Researcher: The target is a GTP-binding protein from the Asgard group: MSVFGTVKIVLLGDSATGKTTLKRSFMGLHLEEVYMSTLGVDLASHKHVDEDIEITFQIWDLGGQTEYKKLRKKQYVGSEGGLLVFDKSRPETFASLSNWLNEVNSSLKNRIPVYILGNKDDLMEEQQNMLLDTQARSFLNENKGRYEYLDLIDYYSTCALTGSNVNDAFLDLGRIIMRKKSDAMKI

The starting nanobody, numbered sequentially like the target, is: QVQLVESGGGLVQAGGSLRLSCAASRRTSGIKAMAWFRQAPGKEREFVAKIFWRKGYTTYGDSVKGRFTISRDKGKNTVYLQMDSLKPEDTAVYYCAASTGLFPTRLEEDWDYWGQGTQVTVSS

Co-folded model of the target and the binder:
Amino acid sequence: MSVFGTVKIVLLGDSATGKTTLKRSFMGLHLEEVYMSTLGVDLASHKHVDEDIEITFQIWDLGGQTEYKKLRKKQYVGSEGGLLVFDKSRPETFASLSNWLNEVNSSLKNRIPVYILGNKDDLMEEQQNMLLDTQARSFLNENKGRYEYLDLIDYYSTCALTGSNVNDAFLDLGRIIMRKKSDAMKI
Amino acid sequence: QVQLVESGGGLVQAGGSLRLSCAASRRTSGIKAMAWFRQAPGKEREFVAKIFWRKGYTTYGDSVKGRFTISRDKGKNTVYLQMDSLKPEDTAVYYCAASTGLFPTRLEEDWDYWGQGTQVTVSS
């Protein structure tokens, strides 16, 4: 039996971490070689057919600048999952992760899954990549259970320009959301 | 229920290749995906690769991407792991896993059935 569903996900993270490029890579669109800041909100819809399921992703690509905070908080309502993105080449974007988790958690009423993405792994040497991945997994483990409305699930190292791990991150998040919806309807 | 039997492990020099096989019992109609995990001495079990049974969609762990290939033969109820360019850090017990759930991720808890494992040792 085929299952159809729509999932609303938000992209979170500092400006120019590659959120928009990650979205476009997942959608199979042409990519720019320069990461650009998102002005306000960019909504996209993408359908994926996976085995016996059809998932429509509603992707809210939210501008990371402070002046868009009120707009972002309005869009968190009704979100069913999140991808929290930092730029592996810019340490300050990793340092910002807790602030993003606090912002989104304060705006939710229902628990949602969140994945952390370390983007631009193509800019890092192999050993530096491994060190950053260890840091990100430690951060994830240290913060599990800390947030009433966020379920920190897993970490992916990504490269939006090459597509590395991009589909896996979006699809695993979508699958978890659909599994939760399916379980809730069967109870 | 489903029984999983791994084979193909052994000792190999760095830079070499091995092919692992995992045969599932004849009752495979409920299996939606199969995977490989590995556990090195003193470390936690690590996701290696998964393959969705019907359409063949694959996912790889970062440490093996580009070097390992997961595949399946539906007629033989078998999943394979082709391991190329092996490194000493690939030394581990490799476990085959299967899920009857629609949406297994790379988390261990999503996998219902596990094989007993096969040892792979990569010498430098």
């Amino acid at each position: 039996m085929s299952v159809f569903g729509t999932v609303k996900i938000v992209l979170l993270g500092d400006s120019a971490t590659g959120k928009t490029t990650l979205k476009r890579s997942f959608m199979g669109l042409h990519l720019e070689e320069v990461y650009m800041s998102t002005l306000g909100v960019d909504l996209a819809s993408h359908k994926h057919v996976d085995e016996d399921i059809e998932i429509t992703f509603q992707i809210w690509d939210l501008g990371g600048q402070t002046e868009y905070k009120k707009l972002r908080k309005k869009q968190y309502v009704g979100s069913e999952g999140g991808l929290l993105v930092f730029d592996k080449s810019r340490p300050e974007t990793f340092a910002s992760l807790s602030n993003w988790l606090n912002e989104v958690n304060s705006s939710l009423k229902n628990r949602i899954p969140v994945y952390i993405l370390g983007n631009k792994d193509d800019l890092m040497e192999e050993q530096q990549n491994m060190l950053l991945d260890t840091q990100a997994r430690s951060f994830l483990n240290e913060n599990k259970g800390r947030y009433e409305y966020l379920d920190l699930i897993d970490y992916y190292s990504t490269c939006a320009l090459t597509g590395s791990n991009v589909n896996d991150a979006f699809l695993d998040l979508g699958r978890i959301i659909m599994r939760k919806k399916s379980d809730a309807m069967k109870i | 229920q489903v029984q999983l039997v791994e084979s193909g492990g052994g000792l190999v020099q760095a830079g070499g290749s091995l092919r692992l096989s995992c045969a599932a019992s004849r009752r495979t109609s409920g299996i939606k995906a199969m995977a490989w995990f590995r556990q090195a001495p003193g470390k936690e079990r690590e996701f290696v690769a998964k393959i969705f049974w019907r359409k063949g969609y694959t996912t790889y762990g970062d440490s093996v991407k580009g070097r390992f290939t997961i595949s399946r033969d539906k007629g033989k109820n078998t999943v394979y792991l082709q391991m190329d360019s092996l490194k000493p850090e690939d030394t581990a017990v490799y476990y085959c896993a299967a899920s009857t759930g629609l949406f297994p991720t790379r988390l261990e808890e999503d996998w219902d059935y596990w094989g007993q494992g096969t040892q792979v040792t990569v010498s430098s």

Modeller: All structures and binding effects here are computed estimates, untested by experiment.

Researcher: In CDR2, the binder's T58 only grazes the target's D168. Does T58V give better affinity than the starting design has?

Modeller: No, predicted affinity is about equal, so the start remains our reference. Valine makes no lasting target contact, suggesting the threonine hydroxyl contributes little.

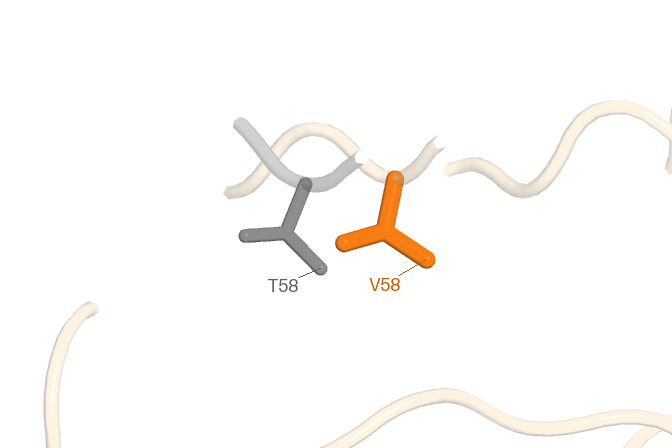
T58V, with no target residue near enough to draw; close-ups show old side chains in gray, new ones in orange and target residues in blue. Here and below, any dashes link polar atoms that lie close in one sampled model; the description keeps to bonds found in a majority of the models.

Researcher: K50 in CDR2 forms a salt bridge with the target's D172, but lies near its positive R175. What happens to affinity with K50T?

Modeller: Predicted affinity falls, and the binder's placement becomes uncertain. Threonine is short and neutral, so losing the bridge probably outweighs any relief from repulsion.

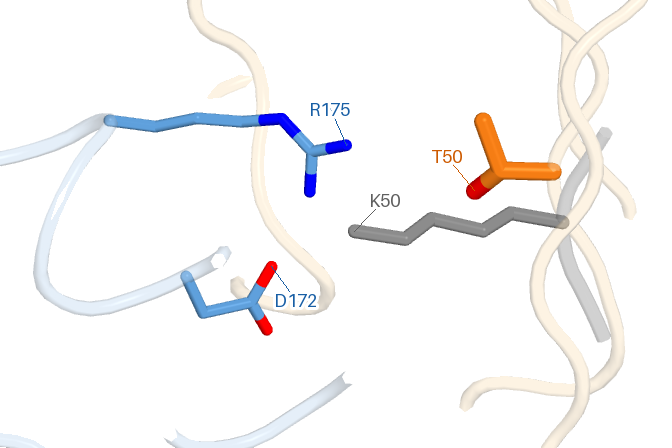
K50T with target residues D172 and R175.

Researcher: F52, also in CDR2, rests against the target's E51 and R175. What does F52R do to the strength of the complex?

Modeller: It is predicted to weaken it, with no reliable binding arrangement. Arginine could pair with E51, but it removes the ring and probably brings positive charge near R175.

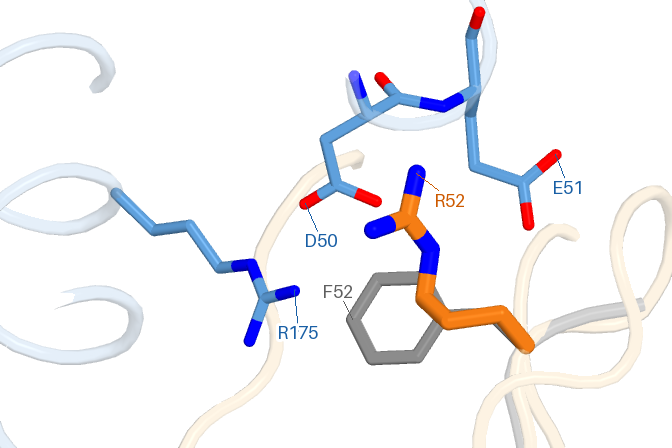
F52R overlaid on the reference pose, with target residues D50, E51 and R175.

Researcher: R106 in CDR3 bridges to the target's D154, hydrogen-bonds to the Y155 backbone and lies against Y156, with the like-charged R137 nearby. Does R106L improve on the reference?

Modeller: No, predicted affinity is far poorer, and the docking is unresolved. Leucine can form neither the salt bridge nor the hydrogen bond, which likely anchor this loop.

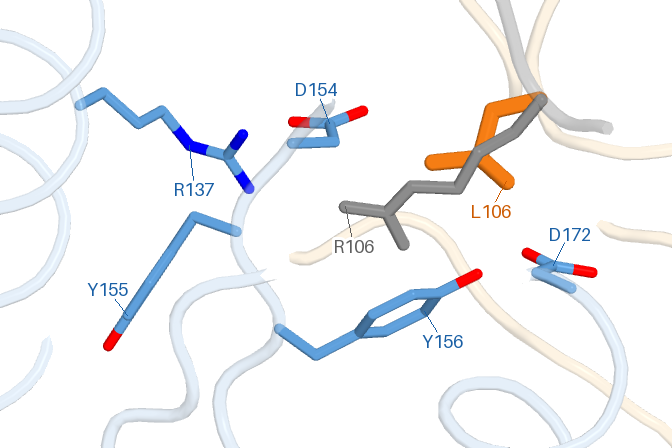
R106L with target residues R137, D154, Y155, Y156 and D172.

Researcher: D110 in CDR3 forms a salt bridge with the target's R179. What happens to affinity with D110Y?

Modeller: Predicted affinity holds steady, so the reference keeps D110. Tyrosine lies against the target's I176 and R179. The binder's L102 and F103 gain packing, while F103 loses its backbone hydrogen bond to R179. The gains may offset the lost polar contacts.

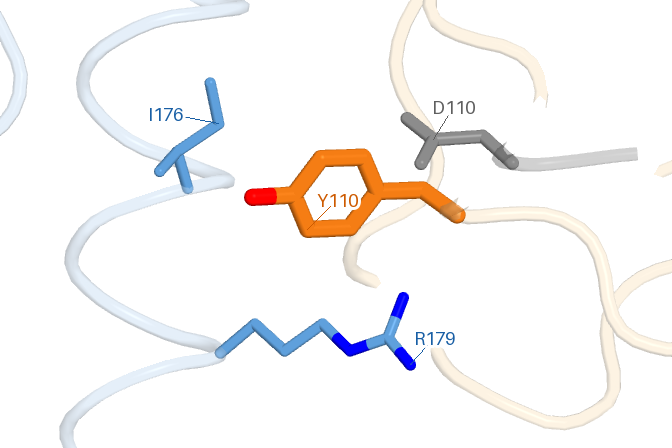
D110Y with target residues I176 and R179.

Researcher: T105 in CDR3 nestles against the target's D172 and I176. What does T105D do to the complex?

Modeller: It weakens it greatly in the prediction, leaving no dependable pose. A carboxylate would probably repel D172 and sit poorly against the nonpolar I176.

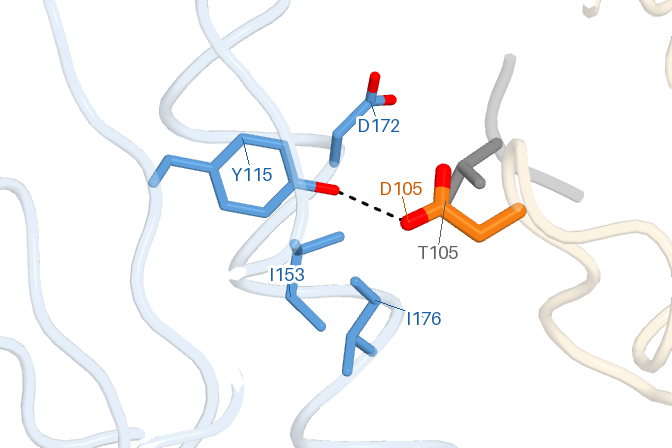
T105D with target residues Y115, I153, D172 and I176.

Researcher: K55 in CDR2 leans on the target's E51 and hydrogen-bonds to it through the binder's backbone. Does K55E give better affinity?

Modeller: No, predicted affinity is far poorer, and the binder has no clear placement. The target's D50, E51 and D52 form an acidic loop that likely repels glutamate.

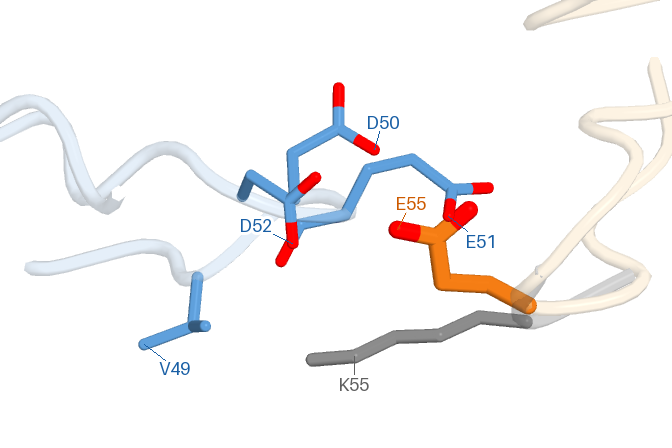
K55E overlaid on the reference pose, with target residues V49, D50, E51 and D52.

Researcher: What happens when that lysine, with the same E51 contacts, is replaced in K55S?

Modeller: Predicted affinity rises sharply, and this becomes the reference. Serine settles against the target's D50, while the binder's F52 loses contact with E51. Lysine had no salt bridge here, and a small, neutral side chain may fit the acidic loop more closely than either long, charged one.

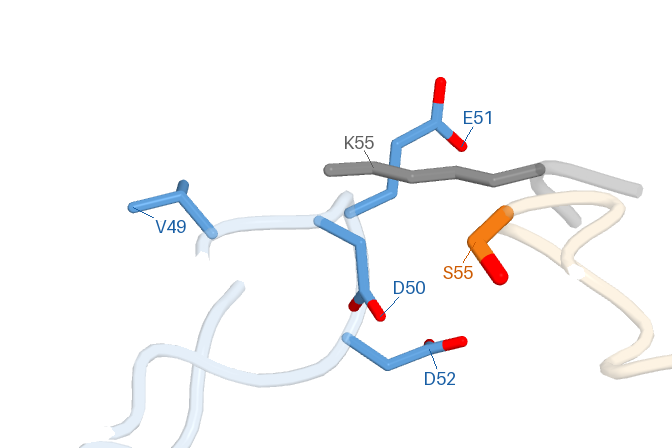
K55S with target residues V49, D50, E51 and D52.

Researcher: In this reference, L102 in CDR3 touches the target's V3 and D52. What does L102I do to the complex?

Modeller: It is predicted to strengthen it, so I102 joins S55 in the reference. Isoleucine lies against the target's R179 instead. Branching nearer the backbone may help shape the loop, though the contacts alone don't explain the gain.

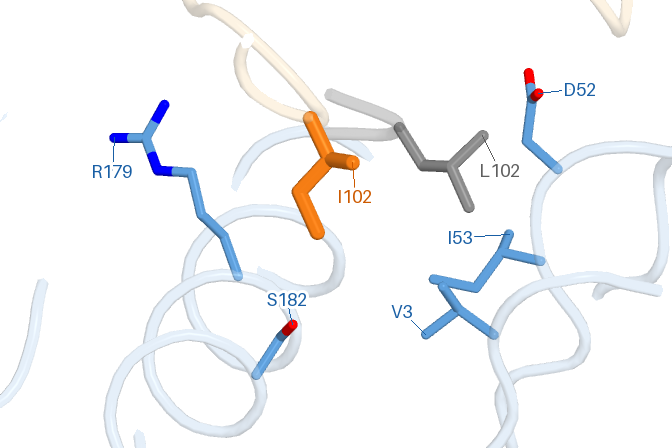
L102I with target residues V3, D52, I53, R179 and S182.

Researcher: L107 in CDR3 sits against the target's I153. Does L107F give better affinity than the reference has?

Modeller: No, predicted affinity is far poorer, with no trustworthy pose. Both side chains are hydrophobic, so the larger, rigid ring probably fits the space badly.

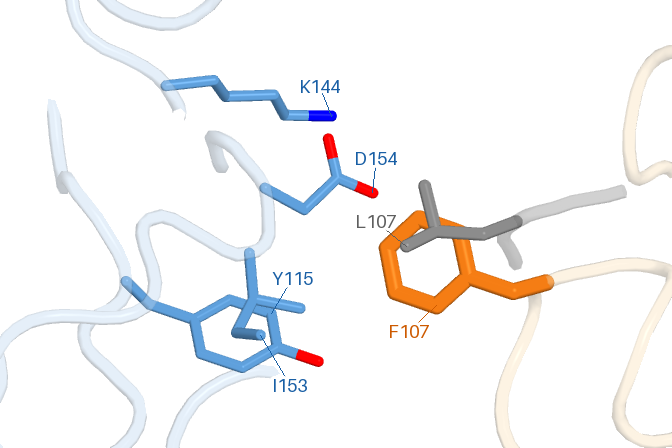
L107F with target residues Y115, K144, I153 and D154.

Researcher: F103 in CDR3 contacts the target's V3, D52, I53 and R175, and its backbone hydrogen-bonds to R179. What happens with F103Q?

Modeller: Predicted affinity falls steeply, and the binding arrangement is uncertain. Glutamine could keep the backbone bond, so the likely loss is the broad nonpolar ring covering this patch.

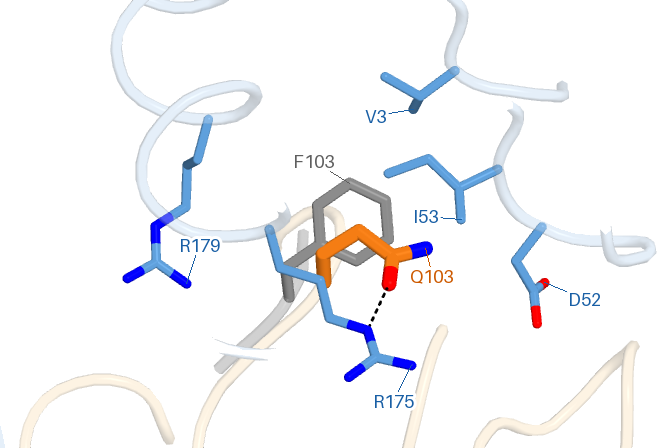
F103Q with target residues V3, D52, I53, R175 and R179.

Researcher: Next door, P104 just brushes the target's R179. What does P104V do to the complex?

Modeller: It is predicted to strengthen it, and V104 enters the reference. Valine only skims the target's D172, R175 and R179, but other contacts shift. The binder's I102 moves from R179 to V3 and D52, its F103 leaves I53, and its Y57 leaves R175. Removing proline's backbone constraint may let CDR3 settle better.

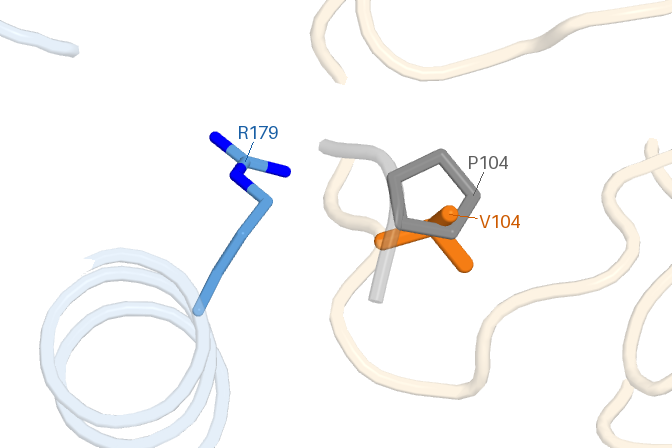
P104V with target residue R179.

Researcher: Y57 in CDR2 hydrogen-bonds to the target's D168 and rests on L171. Does Y57E improve affinity?

Modeller: No, predicted affinity is poorer. Glutamate loses both contacts and sits near the target's negative D50, so lost packing and repulsion probably both contribute.

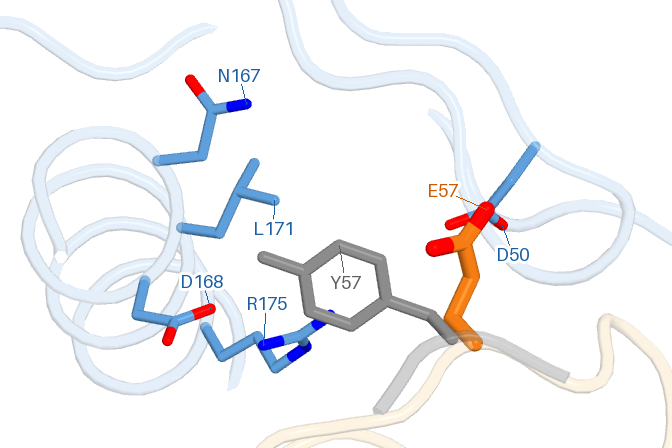
Y57E with target residues D50, N167, D168, L171 and R175.

Researcher: T59 in CDR2 lies against the target's D168. What happens to affinity with T59L?

Modeller: Predicted affinity falls sharply. Leucine still touches D168, the binder's framework K65 gains a salt bridge to that aspartate, and its I102 gains a backbone hydrogen bond to the target's R175. These contacts don't explain the drop, though a larger nonpolar group may crowd D168 or shield it from water.

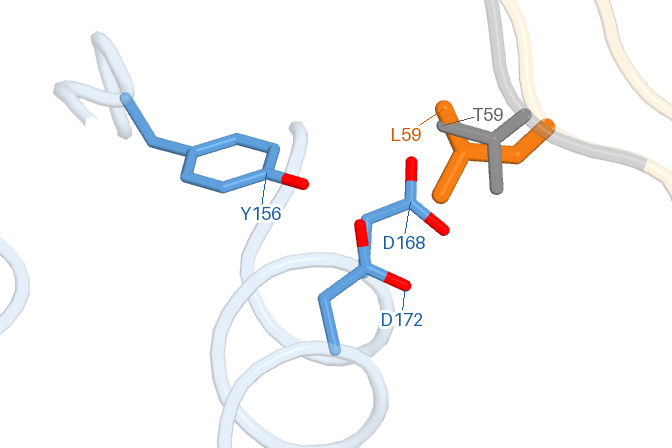
T59L with target residues Y156, D168 and D172.

Researcher: The binder's F52 now rests only on the target's R175. What does F52V do to the complex?

Modeller: It is predicted to weaken it greatly. Valine hardly reaches the target's D52 and R175. The binder's R54 gains salt bridges to E51 and D52, but its S55 loses the hydrogen bonds to D52 present in the reference. Since arginine also fares worse at this position, the ring itself probably matters.

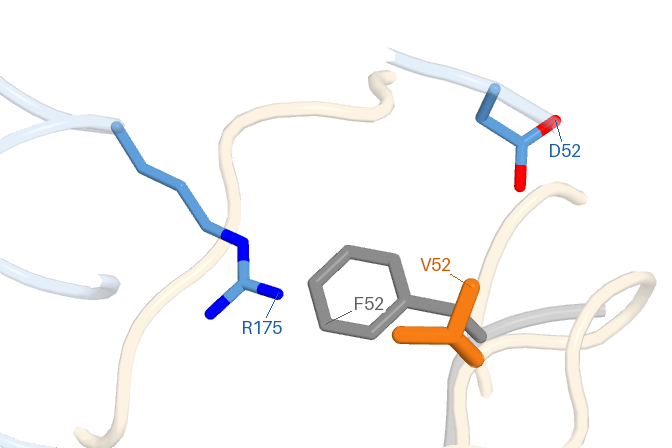
F52V with target residues D52 and R175.

Researcher: Which design comes out best overall?

Modeller: K55S+L102I+P104V, with a confidently modelled interface and far better predicted binding than the start: QVQLVESGGGLVQAGGSLRLSCAASRRTSGIKAMAWFRQAPGKEREFVAKIFWRSGYTTYGDSVKGRFTISRDKGKNTVYLQMDSLKPEDTAVYYCAASTGIFVTRLEEDWDYWGQGTQVTVSS

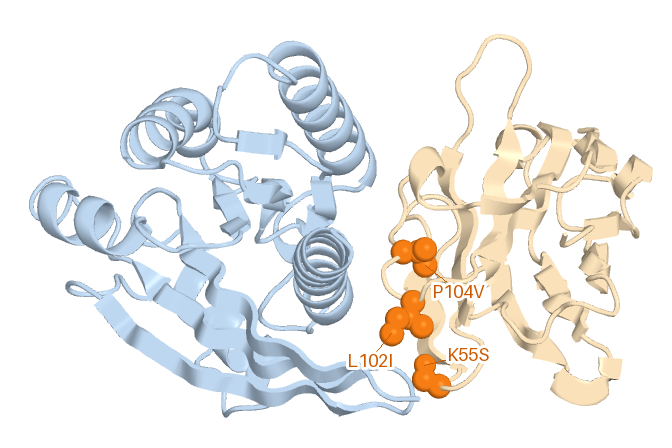
The final complex, with the target in pale blue, the binder in pale orange and the mutated side chains as orange spheres.

Researcher: What does this target want from a binder?

Modeller: Along the target's helix from D168 to R179, the predictions favor aromatic rings at binder positions 52, 57 and 103, lysine at 50 to pair with D172, and small, neutral threonines at 59 and 105. At the target's I153 to Y156, they favor the binder's R106 for its salt bridge and hydrogen bond, and leucine at 107.

They also favor a small, neutral serine at binder position 55, facing the target's acidic loop, and the branched I102 and V104 flanking F103. Binder positions 58 and 110 tolerate the mutations tried. The predictions argue against acidic side chains at 55, 57 and 105, added bulk at 59 and 107, and giving up the rings or the anchoring charges at 50 and 106.